# An antibody Fv against the carrier domain of tyrocidine synthase 2

We begin with an antibody Fv that sits across the helices of its target, a carrier domain of tyrocidine synthase 2 from Brevibacillus parabrevis. Every structure and binding outcome here comes from computation, not measurement.

Our starting design: VH: EVQLVQSGAEVKKPGESLKISCKGSGYTFTDHSIGWVRQMPGKGLEWMGIIIIGDSYTRYSPSFQGQVTISADKSITTAYLQWSSLKASDTAMYYCAREELTENGDVLDLWGQGTLVTVSS VL: DIVMTQTPLSSPVTLGQPASISCRSSQSLLNVNGVSQLSWLQQRPGQPPRLLIYEASNRASGVPDRFSGSGAGTDFTLKISRVEAEDVGVYYCMQNLRIPETFGGGTKVEIK

Our target: APTTELEQKLVAIWEQILGVSPIGIQDHFFTLGGHSLKAIQLISRIQKECQADVPLRVLFEQPTIQALAAYVEGGE

Predicted starting complex, target first:
């Protein structure tokens, strides 16, 4: 199934939390100004908006929208 | 001075279209989301949906999916709730609310004054 | 959808006496960060809702300290230590853990 809708949702969430646009799906969260507090906010928002429980470690290990979309799609 | 100001009360007939507004001021509008909440006469609160303002990305409660359209115009810091064809059962008070990020989550911390919509034949 | 159940439906209270409102959720409201995503709202007659408590126990700005929230997971309580005339209204609990966000049925606090 396409992750286009999920990736669009994640872009919207990331841009809101980071205050930066545009964001590409291969951009790194921490390179874009992300840090641990924003990472905490991000995974809470993903849980709410995407109904997916993403452990914080997943973001630190694979800090891109593309990787998170794959995680959410495969692990829900 | 941080506030959400909604458009005025509406009296409509079934079948008419309607677009009500929610204007945010005193904060950076594009940094937040705006949710819409319905309160039918004498009843409790119902979450309708939310828009992430920066990207205009929307999510709807299943009960309201396809029934209303949520949108925003960033240039005038305004969110909208819209019906293409009103029903008498749409008679209610409609609130907009701002979603604020907290350290560990988010919260609807700021509420508009409400827009009363009356749909009667 | 997460079902939110409030009790009592109505709480008539003598001025200056405490009031206590219960809210239970059909699922745990703990988010991935271990924080309960539960809010309490006050709706005075003829007014919009107002945030009182977020994350189960944090008072919103400008909310008097006679309002307190407690609980975690699925069982939550809002307490008003000494009810004042201005506290008359309907109180709602609300979960913001998952979309659709859902509300309790409300508890009417009134002076007897």

Numbering runs sequentially along each chain. Binder residues carry VH or VL, and unlabelled residues are the target's.

CDR-H1 and CDR-H2 lie along the helix bearing Lys9, Ala12 and Gln16. VH Glu99 and VH Asp106 form salt bridges with Arg45 and Lys48, and VL Glu101 also pairs with Lys48. CDR-L1 covers Ile40, Ile43 and Gln47. We compare each variant with the incumbent, the best design so far.

## CDR-H2 and its neighbours

The predicted grip of the VH D55I and VH R59K variant is looser than before. In the incumbent, VH Asp55 rests on Ala12, while VH Arg59 lies against Lys9 and hydrogen-bonds to the Glu49 backbone. Lysine may not reproduce that bond, but the variant cannot be placed reliably, so we cannot tell.

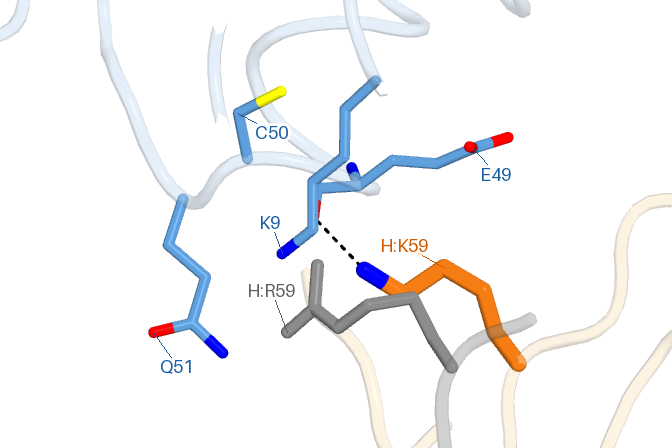
VH R59K near target Lys9 and Glu49, with the old side chain gray, the new one orange and target residues blue. These views use one predicted model apiece and draw its polar contacts as dashes; the discussion ignores those that don't recur across predictions.

Together, VH I52L and VH G54R make predicted binding stronger. The leucine keeps Ala12 but releases Gln16. Where glycine had no steady partner, arginine lies against Glu15 and Gly19 and hydrogen-bonds to the Glu15 backbone. Either edit could be responsible, and both go forward.

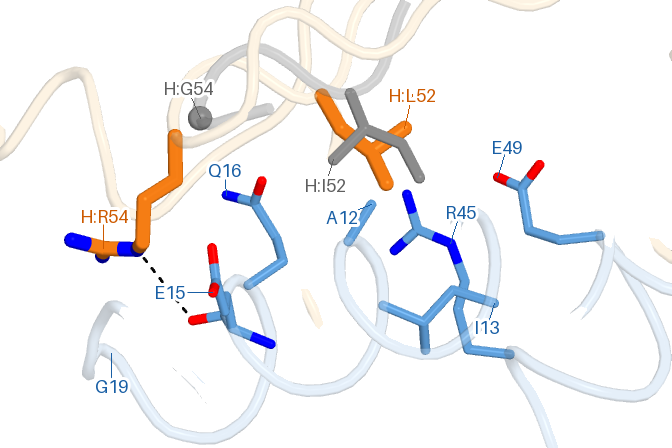
VH I52L and VH G54R with target Ala12, Glu15, Gln16 and Gly19.

Adding VH I53Y and VH E99D should make binding no different. VH position 53 only grazes Gln16 either way. In CDR-H3, the shorter aspartate still pairs with Arg45 and Lys48, suggesting that charge matters more there than length. The incumbent stays.

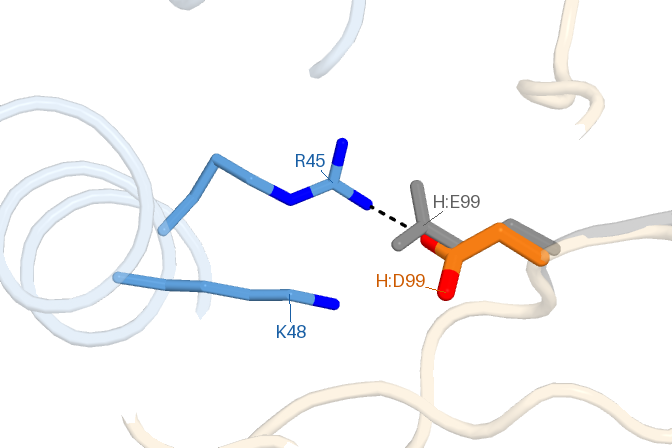
VH E99D beside target Arg45 and Lys48.

## The VL loops around Lys48

If the binder acquires VL L30Q, VL I99H and VL E101Y, we expect a less stable complex. In the incumbent, VL Leu30 skims Gln47, VL Ile99 rests against Lys48 and Glu49, and VL Glu101 pairs with Lys48. Tyrosine cannot supply that salt bridge, a plausible cost, although no trustworthy structure emerges to check.

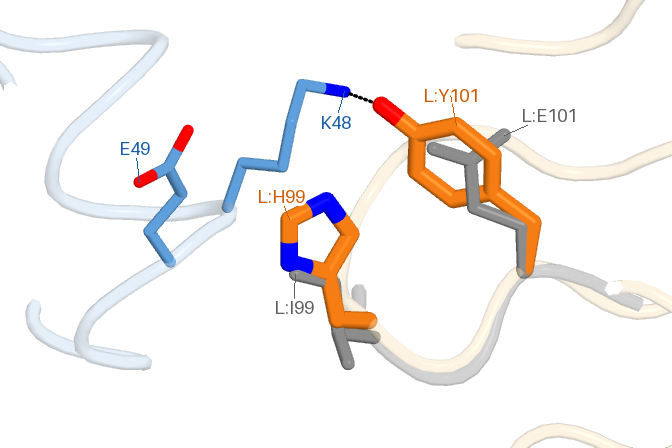
VL I99H and VL E101Y near target Lys48 and Glu49.

Consider VL R98Q with VL E101D, which tends to worsen predicted binding. VL Arg98 bonds to the Gln47 backbone and pairs with Asp53. Glutamine gives up that charge, and the shortened acid may struggle to reach Lys48. The variant's placement is uncertain, so both ideas remain conjecture.

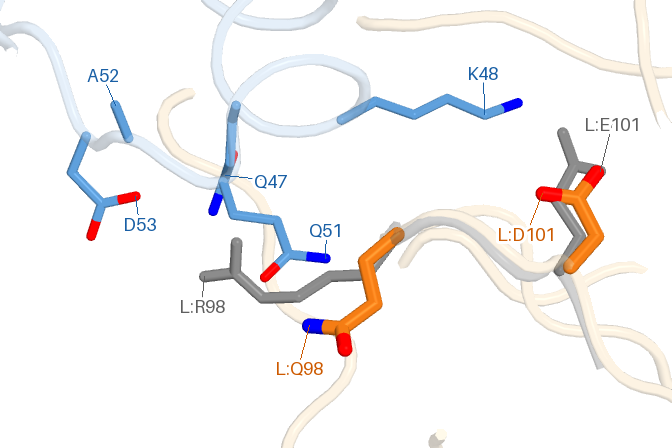
VL R98Q and VL E101D with target Gln47, Lys48 and Asp53.

## The surface around Ala12

With VH D55A, the computed interface is likely far better than the incumbent's. Both side chains touch Ala12, but aspartate holds a negative charge close to Glu15. Relieving that repulsion probably explains the gain, even as some contacts elsewhere lapse. We keep the alanine.

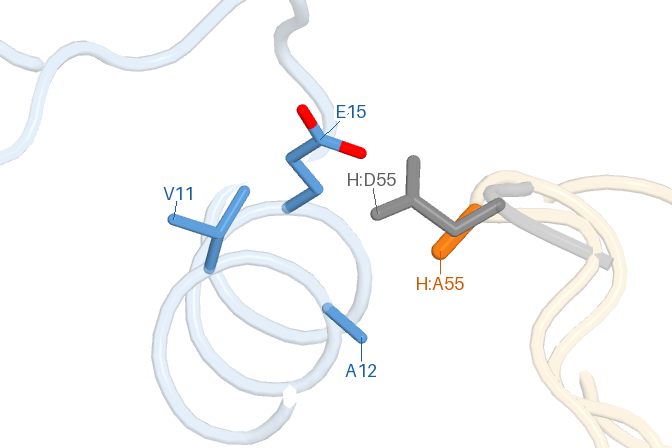
VH D55A beside target Ala12 and Glu15.

The VH L52I variant's modelled grip is looser than before. Isoleucine touches Ala12 and regains Gln16, so the contacts do not explain the loss. Perhaps branching near the backbone fits poorly here. Leucine stays.

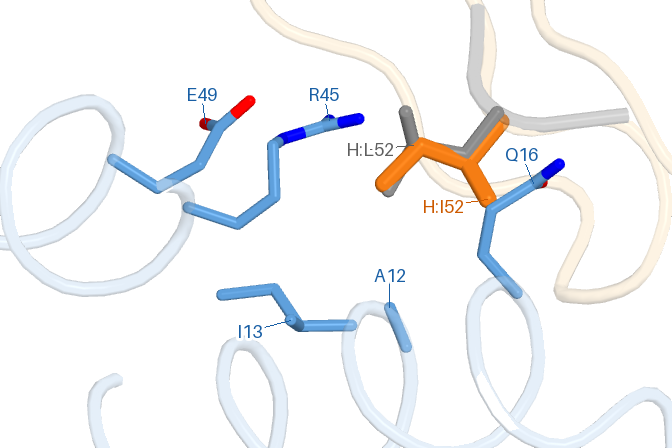
VH L52I among target Ala12, Ile13 and Gln16.

Combining VH L52Y, VL R98L and VL I99R makes predicted binding far stronger. Where leucine touched just Ala12, VH Tyr52 also reaches Ile13, Gln16, Arg45 and Glu49, hydrogen-bonding to Arg45 and Glu49. A ring with a polar tip seems well suited to spanning these helices.

In CDR-L3, VL Leu98 settles against Gln51, replacing an arginine that by now hardly engages the target. VL Arg99 keeps isoleucine's packing and adds a backbone hydrogen bond with Lys48 and a salt bridge with Glu49, despite the positive charges nearby. All three edits go forward and share the credit.

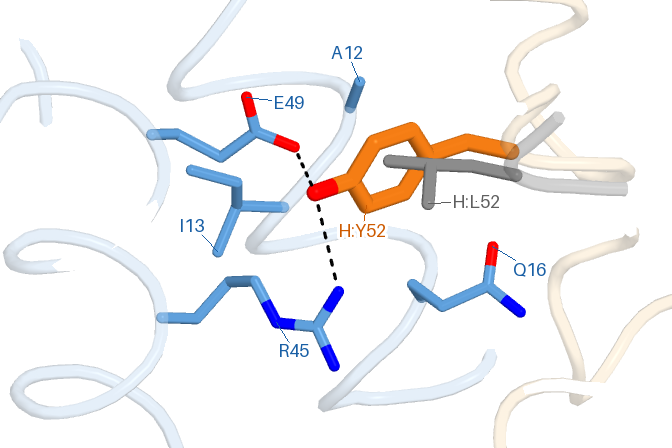
VH L52Y among target Ala12, Ile13, Gln16, Arg45 and Glu49.

## The charged patch and its flanks

Adding VH E99S, VH D106M and VL E101W should make binding far weaker. In the incumbent, VH Glu99 pairs with Arg45, VL Glu101 with Lys48, and VH Asp106 with both. The variant has no dependable docked structure, but stripping away these acids probably leaves the basic patch without partners.

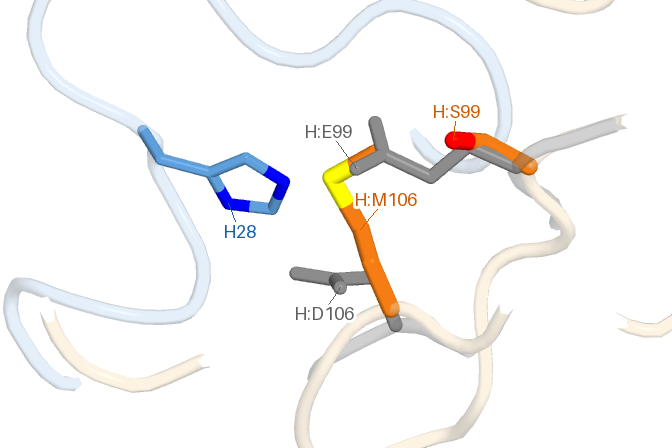
VH D106M and VH E99S with target His28, the old binder laid onto the new pose.

Assuming the binder takes on VH Y52F and VL L98R, the complex is predicted to be less stable. Phenylalanine lacks the hydroxyl, and the hydrogen bonds to Arg45 and Glu49 vanish, along with packing against Ile13 and Arg45. The VL arginine merely brushes Gln51, where leucine sat closely. Either loss could matter.

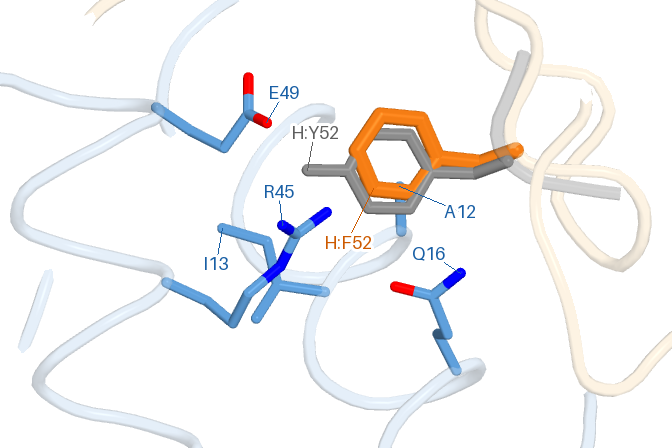
VH Y52F with target Ile13, Arg45 and Glu49.

Now consider VL V32F with VL R99H, which tends to worsen modelled binding. In CDR-L1, phenylalanine keeps Ile43 but shifts its packing from Gln47 and Asp53 to Ile40 and Ser44. Histidine retains the backbone bond with Lys48 but loses the Glu49 salt bridge, which may be part of the cost.

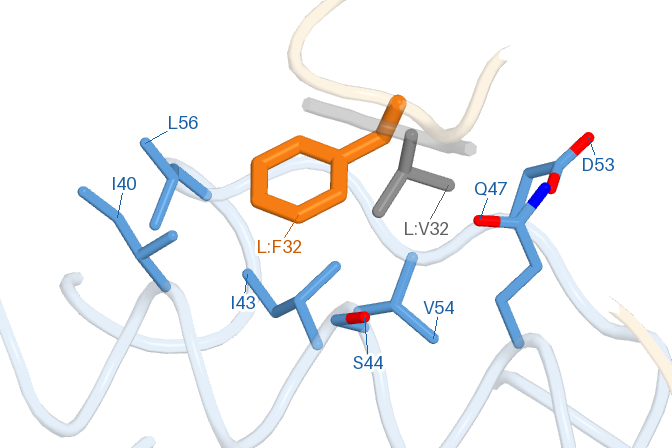
VL V32F near target Ile40, Ile43, Ser44, Gln47 and Asp53.

## From the Gly19 loop across to Glu49

For VH R54T, the computed interface is likely on a par with the incumbent's. Arginine bonds to the Glu15 backbone and stretches along Gly19, Val20 and Ser21. Threonine touches Gln16 and Gly19, and new hydrogen bonds from the CDR-H2 backbone to Gln16 may compensate for its shorter reach. We keep arginine.

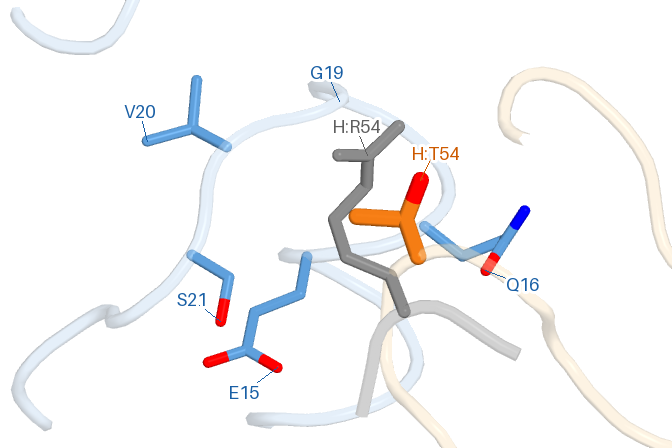
VH R54T with target Glu15, Gln16, Gly19, Val20 and Ser21.

With VH Y52I and VL R99I, the predicted grip is far looser than before. VH position 52 retreats to Ala12 and Gln16, and VL position 99 only leans on Lys48. Both let go of Glu49, suggesting that this acid is an important anchor.

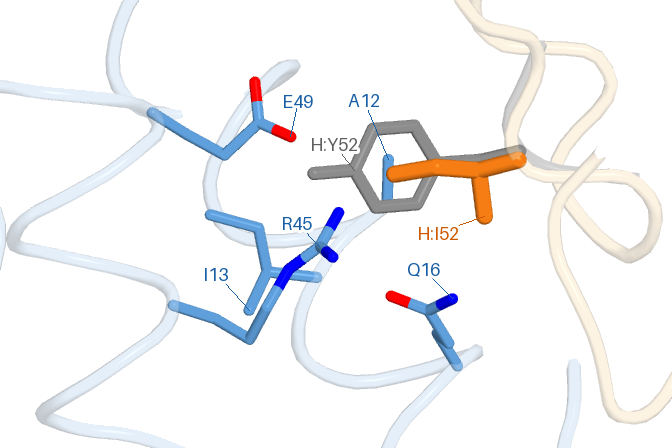
VH Y52I among target Ala12, Gln16, Arg45 and Glu49.

VH R59H plus VH N104T leaves predicted binding about the same. Histidine replaces arginine's salt bridge to Glu49 with a hydrogen bond and removes a positive charge near Lys9, possibly an even trade. In CDR-H3, VH position 104 scarcely meets Ile40 and Ser44 with either side chain. Neither edit is kept.

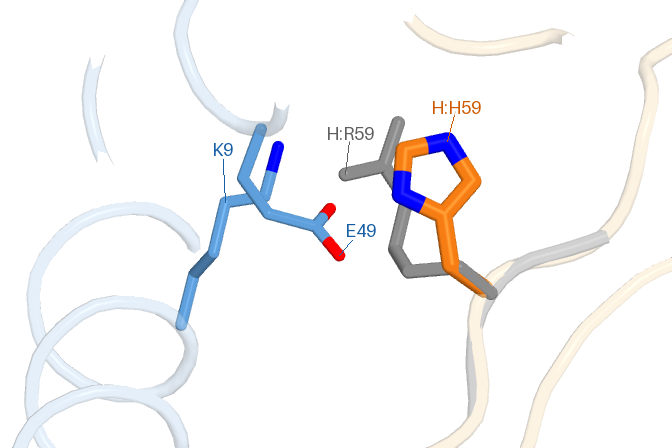
VH R59H near target Lys9 and Glu49.

Adding VH R54V should make little difference to binding. Valine gives up Val20 and Ser21 but touches Glu15, Gln16 and Gly19, and its backbone bonds to Gln16. As with threonine, arginine's length and charge appear dispensable. The incumbent stands.

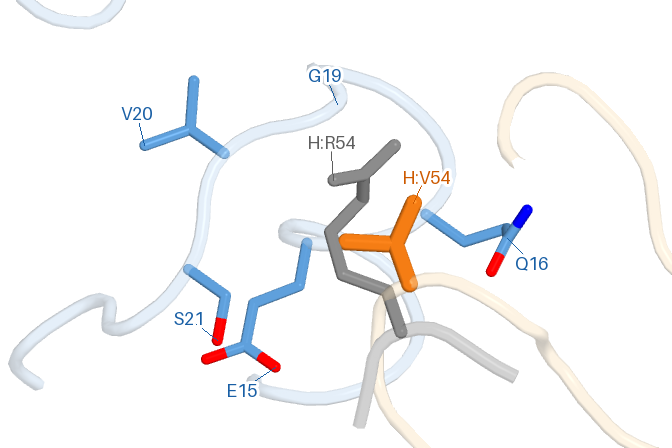
VH R54V with target Glu15, Gln16 and Gly19.

If the binder acquires VL R99D, the modelled complex becomes less stable. The backbone bond with Lys48 survives, but the Glu49 salt bridge and the packing against Lys48 and Glu49 disappear. An acid might seem attractive near Arg45 and Lys48, yet this position apparently gains more from reaching Glu49.

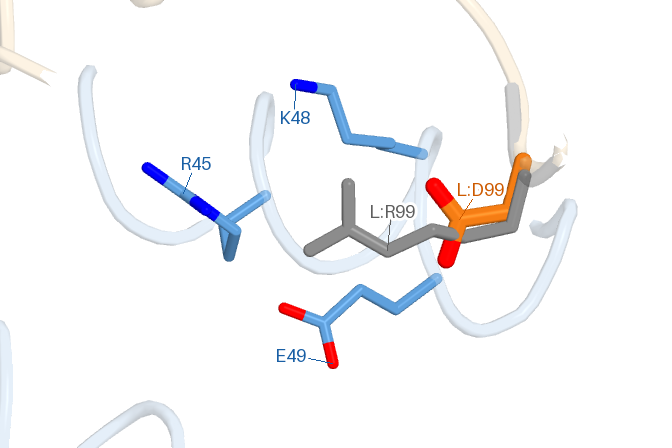
VL R99D beside target Arg45, Lys48 and Glu49.

## The whole interface

The best design carries VH I52Y, VH G54R, VH D55A, VL R98L and VL I99R. Its interface is confidently modelled, and it is predicted to bind far better than our starting design.

Its sequence: VH: EVQLVQSGAEVKKPGESLKISCKGSGYTFTDHSIGWVRQMPGKGLEWMGIIYIRASYTRYSPSFQGQVTISADKSITTAYLQWSSLKASDTAMYYCAREELTENGDVLDLWGQGTLVTVSS VL: DIVMTQTPLSSPVTLGQPASISCRSSQSLLNVNGVSQLSWLQQRPGQPPRLLIYEASNRASGVPDRFSGSGAGTDFTLKISRVEAEDVGVYYCMQNLLRPETFGGGTKVEIK

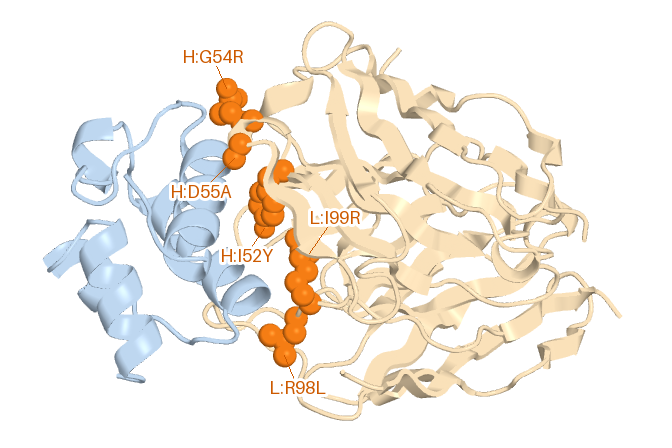
The final complex, with the target pale blue, the binder pale orange and side chains that differ from the start as orange spheres.

So what does this target want? The predictions favor tyrosine at VH position 52, spanning from Ala12 to Arg45 and Glu49, and arginine at VL position 99, reaching Glu49. Leucine at VL position 98 may help against Gln51, though neither it nor the tyrosine is tested alone. They also favor a small, neutral side chain at VH position 55, and acids at VH positions 99 and 106 and VL position 101 facing Arg45 and Lys48, although the evidence for those acids comes from combined edits. VH position 54 is permissive, accepting arginine, threonine or valine.

The predictions argue against placing an acid beside Glu15, stripping the basic patch of its partners, or giving up the polar hold on Glu49.